Interviewer: The target is a SPOR domain-containing protein from an unclassified Streptomyces.

Target sequence: MTVERPAGYVDVEAVRADGRAPAGAPTLVRLLALLPGHWPCTEAVGPDWIRLRIVLGPYAGESAVREAVRTALTDPALRGWRLAGTAPGG

Starting binder: SPVKDFMRKIIAFLRKILNKGTISKKTAKRIEKILNKAINDKVAAVGKKEGMTEAEVKDLADLNKALVKLLLNAIVNGDPAQFDTLQKIHELL

In silico complex, binder last:
Amino acid sequence: MTVERPAGYVDVEAVRADGRAPAGAPTLVRLLALLPGHWPCTEAVGPDWIRLRIVLGPYAGESAVREAVRTALTDPALRGWRLAGTAPGG
Amino acid sequence: SPVKDFMRKIIAFLRKILNKGTISKKTAKRIEKILNKAINDKVAAVGKKEGMTEAEVKDLADLNKALVKLLLNAIVNGDPAQFDTLQKIHELL
Repeated sequence: MTVERPAGYVDVEAVRADGRAPAGAPTLVRLLALLPGHWPCTEAVGPDWIRLRIVLGPYAGESAVREAVRTALTDPALRGWRLAGTAPGG
Repeated sequence: SPVKDFMRKIIAFLRKILNKGTISKKTAKRIEKILNKAINDKVAAVGKKEGMTEAEVKDLADLNKALVKLLLNAIVNGDPAQFDTLQKIHELL
């Protein structure tokens, strides 16, 4: 029997910063498509917000996961959306 | 919408595949190619009827092709919970 630590995860939230941007559901589809397909995720979405829980594993640690999401949000298809907590002073 | 109704038929087809078990990545790629052409053709036809620009047609087709890719990934991974979540997300589109 191997000793396993509980799975770690990264919670990220994106918010709609421009009312002209597409709503959360189409944006989530595009965001997920820009992330590696083997990353286990759970997702929740509303018109103006997206929440992802990404399970950490040997494929990537926390900083790599956060960087991948940040990079994905620079894609023109996701224009008008930003990571929560990255605004000035928030 | 006609595209959303068409996609519901595709999702139902993919759910039948999910219910039979996982498929190989190679089989998923073959299915994806067939479905991408079907989506391109349907969105183009709807776009012509509704007067959509070429950019709008491409954007709508790209969105729905991305959804098919994600659904096929869920099937390859044997992940019915993820498939269910993606189906719910589609209903919000």

Designer: All structures and binding effects discussed here are computed predictions rather than measurements.

Interviewer: The first round is N77H. Binder N77, on helix 3, only grazes target G37. Should this change be avoided?

Designer: No, it boosts predicted binding and becomes the current lead. The histidine rests against target loop residue H38, which binder D79 and Q82 now also contact. The ring may help settle that loop against the binder.

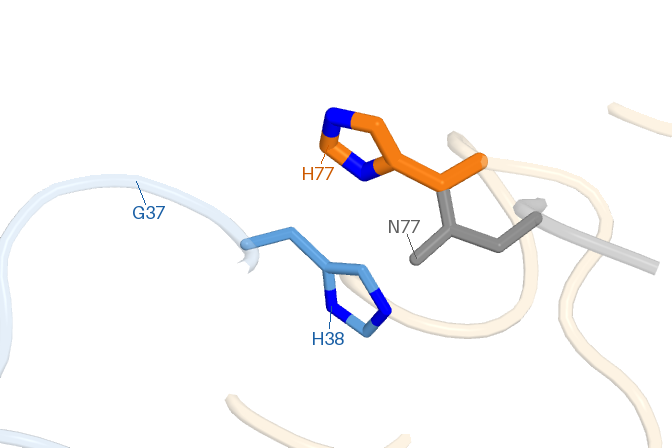
N77H beside target G37 and H38, with the old side chain gray, the new one orange and target residues blue. Only one of the repeated predictions is pictured each time, with dashes for its possible hydrogen bonds; a bond that most other predictions lack is treated as absent in the text.

Interviewer: Binder H77 meets target H38, while I89 on binder helix 4 touches target A25 and L28. How does H77K/I89F compare with the lead?

Designer: It probably underperforms by a wide margin, and no reliable binding pose emerges. Phenylalanine may crowd the target helix, but the lysine could also be responsible.

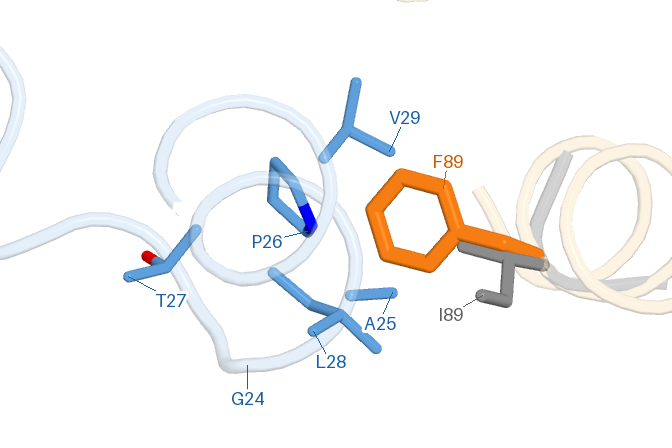
I89F overlaid on the lead's pose, near target A25, L28 and V29.

Interviewer: Should I expect I89L alone, at that contact with target A25 and L28, to leave binding intact or change it?

Designer: Expect a change for the worse. Leucine keeps both partners and adds target V29, so the contacts don't explain the drop. Isoleucine's branching may simply fit better.

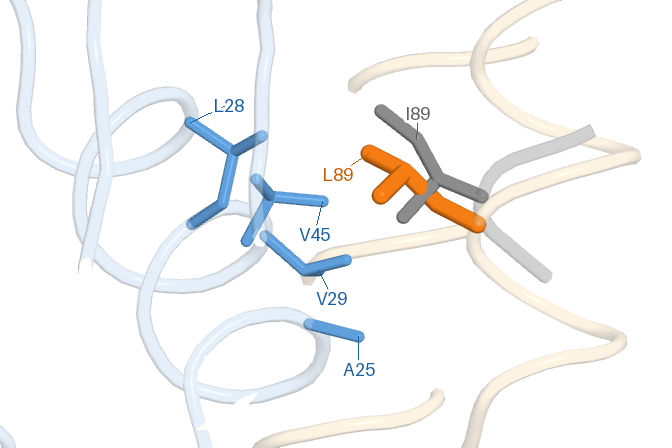
I89L with target A25, L28, V29 and V45.

Interviewer: In the lead, L70 on binder helix 3 lies against target V29, L32 and A33. Does L70S improve binding?

Designer: No, predicted binding declines sharply, leaving no dependable pose. Small, polar serine probably cannot cover this hydrophobic patch.

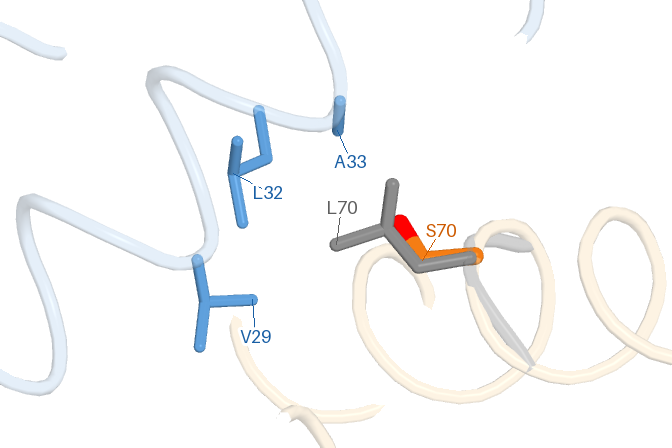
L70S overlaid on the lead's pose, with target V29, L32 and A33.

Interviewer: H77Q/I89R replaces the binder residues touching target H38, A25 and L28. Is it going to bind worse?

Designer: Yes, far worse in the prediction, with no convincing complex. Burying arginine's charge among nonpolar side chains is a likely cost, though the two changes aren't separated.

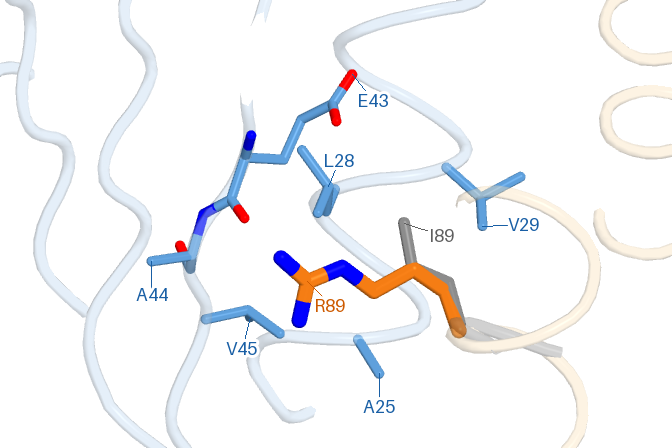
I89R overlaid on the lead's pose, near target A25, L28, V29 and E43.

Interviewer: Is it true that L70M, replacing the leucine against target V29, L32 and A33, would leave binding unaffected?

Designer: No, modelled binding drops steeply. Methionine keeps target V29 and L32 but loses A33. Binder K69 also loses its hydrogen bond to that alanine's backbone, and binder Q82 leaves target H38. A longer, unbranched chain seems to fit poorly here.

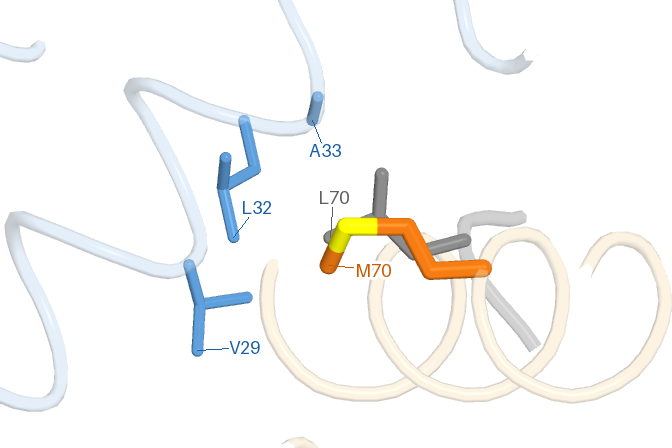
L70M with target V29, L32 and A33.

Interviewer: On binder helix 3, D59 makes a salt bridge and a backbone hydrogen bond with target R30, while N73 brushes target H38. Should D59W/N73H be avoided?

Designer: Yes, predicted binding falls heavily. Tryptophan meets target P22 instead, histidine contacts target G37 and H38, and binder D79 and Q82 lose their hold on that H38. Either the missing charge pair or the altered loop contacts could be responsible.

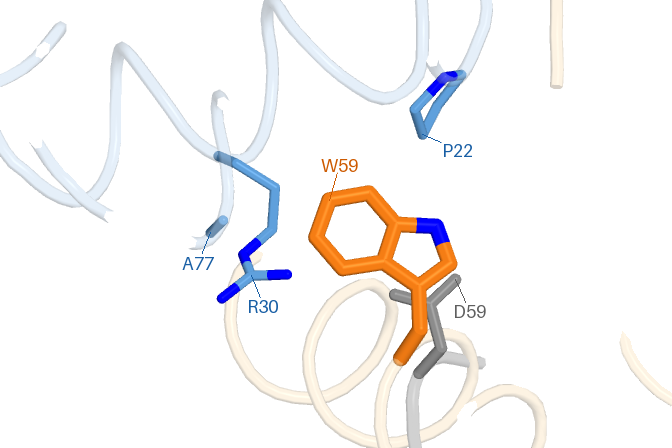
D59W with target P22, R30 and A77.

Interviewer: L63 on binder helix 3 nestles against target P26, V29 and R30. How does L63E compare with the lead?

Designer: It probably underperforms badly, and no trustworthy pose appears. Although target R30 is positive, this site seems to need nonpolar packing more than an opposite charge.

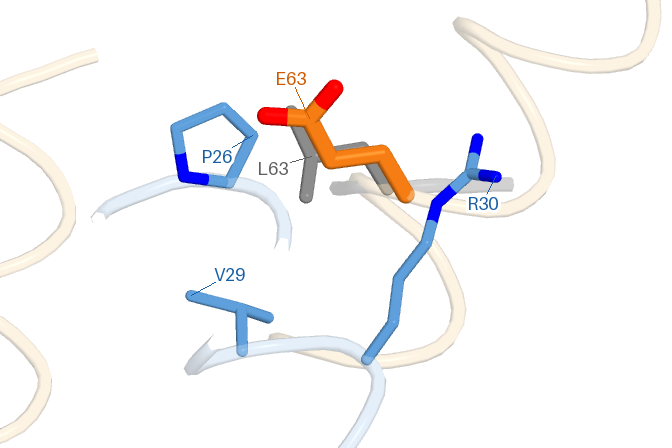
L63E with target P26, V29 and R30.

Interviewer: L63M/L86M changes that same leucine and one on binder helix 4 that skims target L32. Should I expect binding to stay intact?

Designer: Expect it to get much worse. Binder M63 retains only target R30, binder M86 engages target L32, and binder D79 and Q82 lose target H38. Uncovering target P26 and V29 may be the cost, but neither change is isolated.

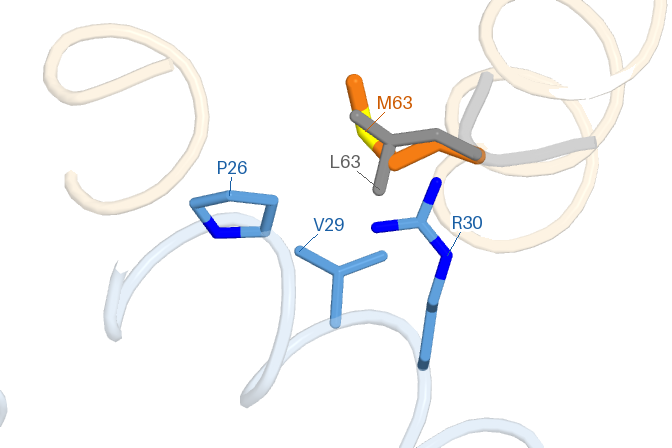
L63M with target P26, V29 and R30.

Interviewer: L93, at the binder's tail, touches target A25 and P26. Does L93F improve on the lead?

Designer: Yes, predicted binding improves, and it joins N77H in the current lead. Phenylalanine keeps both contacts and reaches target V29, while binder T85 gains contact with target E43. The larger ring likely covers more of the hydrophobic helix face.

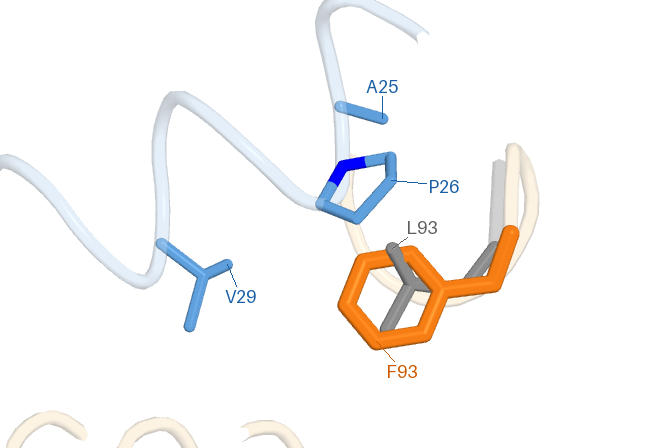
L93F with target A25, P26 and V29.

Interviewer: D41 on binder helix 2 has no lasting target contact. Is D41E going to bind worse?

Designer: No, it is predicted to bind about equally, so the lead stays. Glutamate keeps the charge and likewise finds no steady partner.

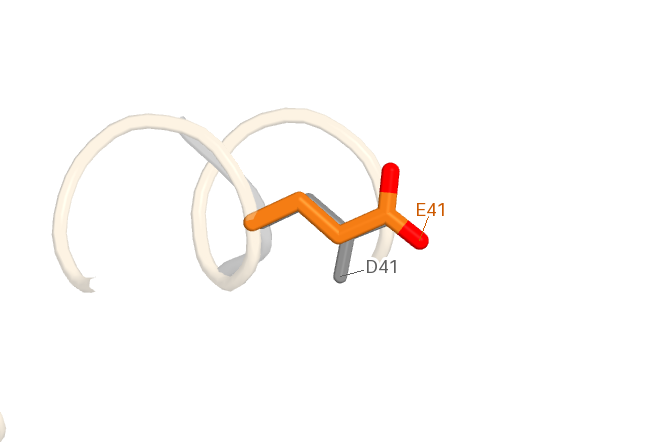
D41E, with no target residue close enough to draw.

Interviewer: Binder L86 only just reaches target L32. Is it true that L86F would leave binding unaffected?

Designer: No, computed binding drops. The ring presses against target L32 and binder Q82 gains a hydrogen bond to the backbone of target C41, but binder D79 loses its packing with target H38. The bulk may shift neighboring contacts unfavorably.

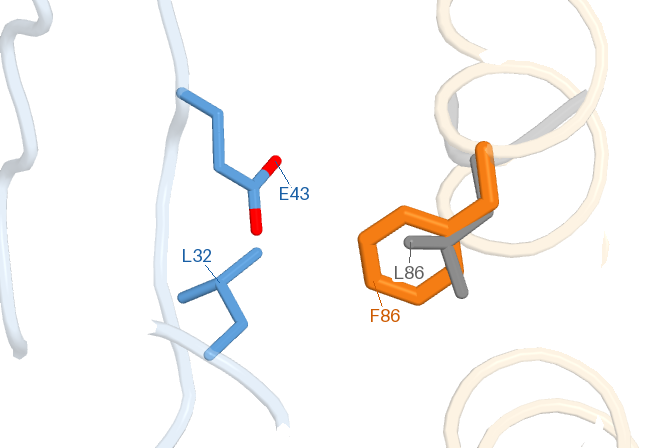
L86F with target L32 and E43.

Interviewer: Q82 on binder helix 4 touches target H38 and hydrogen bonds to target E43. Should Q82K be avoided?

Designer: Not necessarily; it's predicted to be neutral and isn't carried forward. Lysine forms a salt bridge with target E43 and bonds to target C41's backbone, and binder N73 engages target G37. However, binder D79 and T85 lose contacts, so gains and losses may cancel.

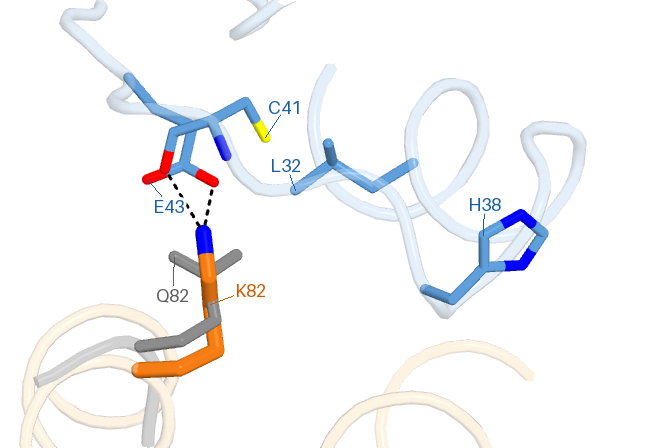
Q82K with target L32, H38, C41 and E43.

Interviewer: A74 on binder helix 3 lightly touches target H38. How does A74L compare with the lead?

Designer: It probably falls far short, with no credible pose. There may be room for only a small side chain beside this loop.

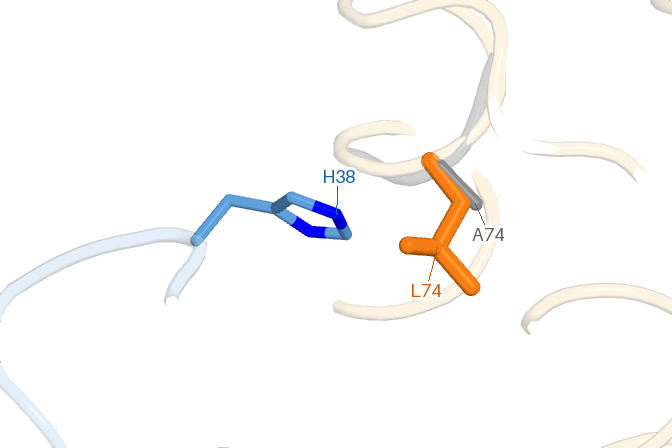
A74L overlaid on the lead's pose, beside target H38.

Interviewer: H77F/I89A alters the binder's contacts with target H38, A25 and L28. Should I expect binding to hold or change?

Designer: Expect it to worsen. Phenylalanine still meets target H38, but alanine merely grazes target A25 and V29. Lost packing at binder position 89 is plausible, though the pair leaves the cause uncertain.

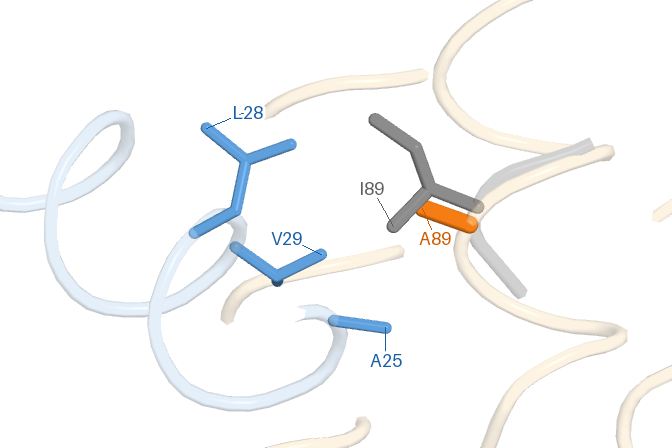
I89A with target A25, L28 and V29.

Interviewer: Binder L70 covers target V29, L32 and A33, and T85 on binder helix 4 rests against target E43. Does L70V/T85S improve binding?

Designer: Yes, predicted binding improves, and both changes enter the current lead. Valine keeps target L32 and A33, and serine hydrogen bonds to target E43. Binder N73 and H77 gain contacts with target G37, while binder D79 loses target H38 and binder D59 loses its backbone bond. The smaller side chains may allow closer seating, but neither earns the credit alone.

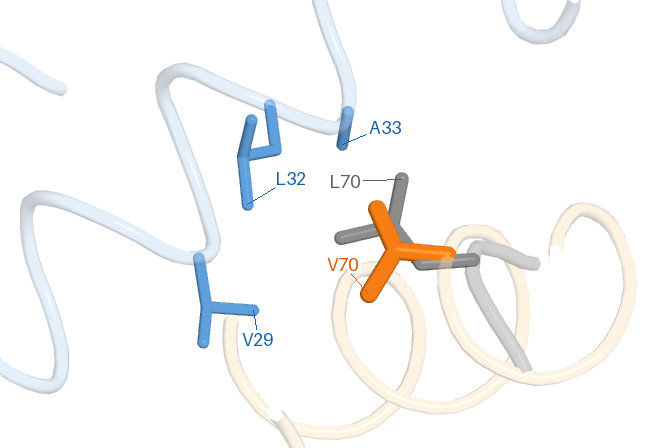
L70V with target V29, L32 and A33.

Interviewer: Binder H77 now bonds to target G37's backbone and touches target H38. Is H77N going to bind worse?

Designer: No, about equally in the prediction, so the lead keeps histidine. Asparagine retains the bond but loses target H38, while binder K69 gains packing against target A33. Histidine's earlier advantage apparently depends on its surroundings.

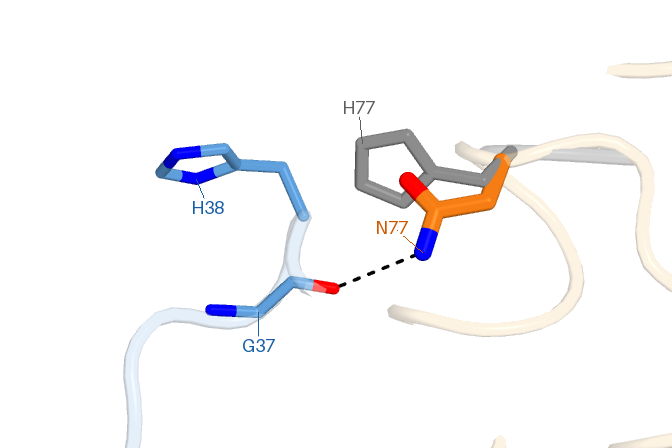
H77N with target G37 and H38.

Interviewer: Binder S85 bonds to target E43, and binder I89 sits against target A25 and L28. Would S85A/I89M leave binding unaffected?

Designer: No, modelled binding drops greatly, with no reliable pose. Alanine lacks the bonding hydroxyl and methionine lacks isoleucine's compact shape, and either could matter.

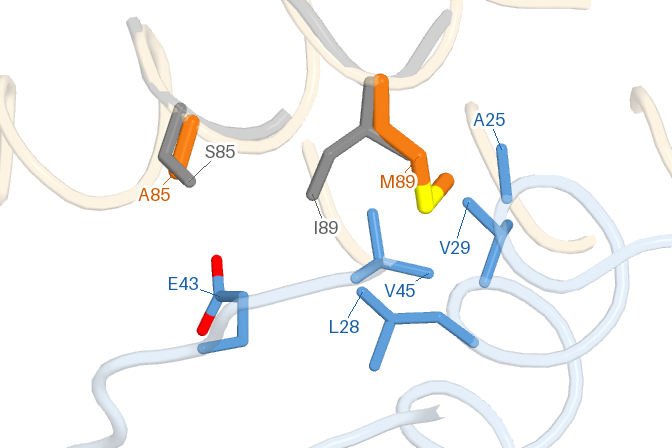
S85A/I89M overlaid on the lead's pose, near target A25, L28, V29 and E43.

Interviewer: Binder L63 contacts target P26, V29 and R30. Should L63K be avoided?

Designer: Yes, predicted binding plunges, and no convincing complex forms. As with glutamate, a charge probably suits this nonpolar contact poorly, and target R30 may also repel lysine.

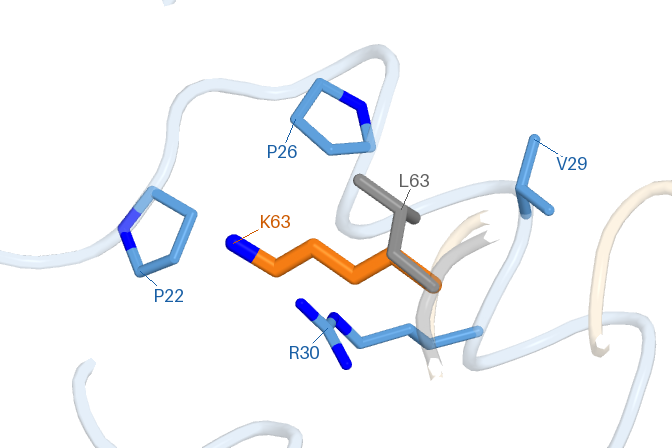
L63K overlaid on the lead's pose, near target P26, V29 and R30.

Interviewer: Which design is best overall?

Designer: The one carrying L70V/N77H/T85S/L93F, which is predicted to bind far better than the start and has a confidently modelled interface.

Its sequence: SPVKDFMRKIIAFLRKILNKGTISKKTAKRIEKILNKAINDKVAAVGKKEGMTEAEVKDLADLNKALVKVLLNAIVHGDPAQFDSLQKIHELF

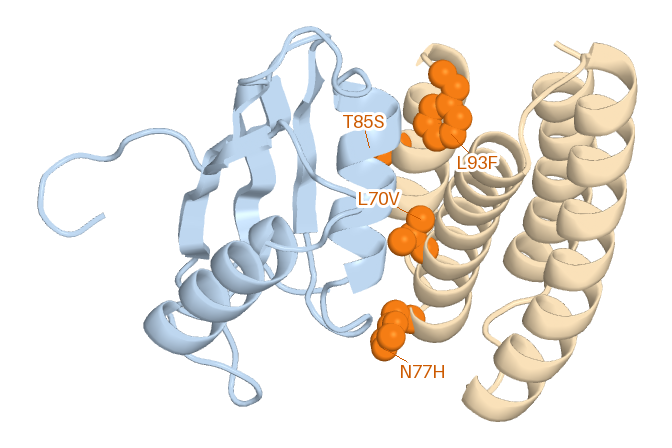
The final complex, with the target pale blue, the binder pale orange and side chains that differ from the start as orange spheres.

Interviewer: What does this target want from a binder?

Designer: The predictions favor closely fitted hydrophobic side chains along the target's helical face from A25 to A33. On the binder, that means leucine at 63, isoleucine at 89, phenylalanine at 93 and a branched nonpolar residue at 70, with valine doing best alongside S85. Binder L67 and L92 add to this surface, though no round varies them.

Around it, the favored design places polar partners: binder D59 for target R30, binder Q82 and S85 for target strand residue E43, and histidine or asparagine at binder 77 for target G37. Lysine is tolerated at binder 82.

The predictions disfavor charge at binder 63, serine or methionine at 70, leucine at 74 and phenylalanine at 86. Every variant replacing binder I89 fares worse, even with leucine alone, which suggests that shape matters here as well as hydrophobicity.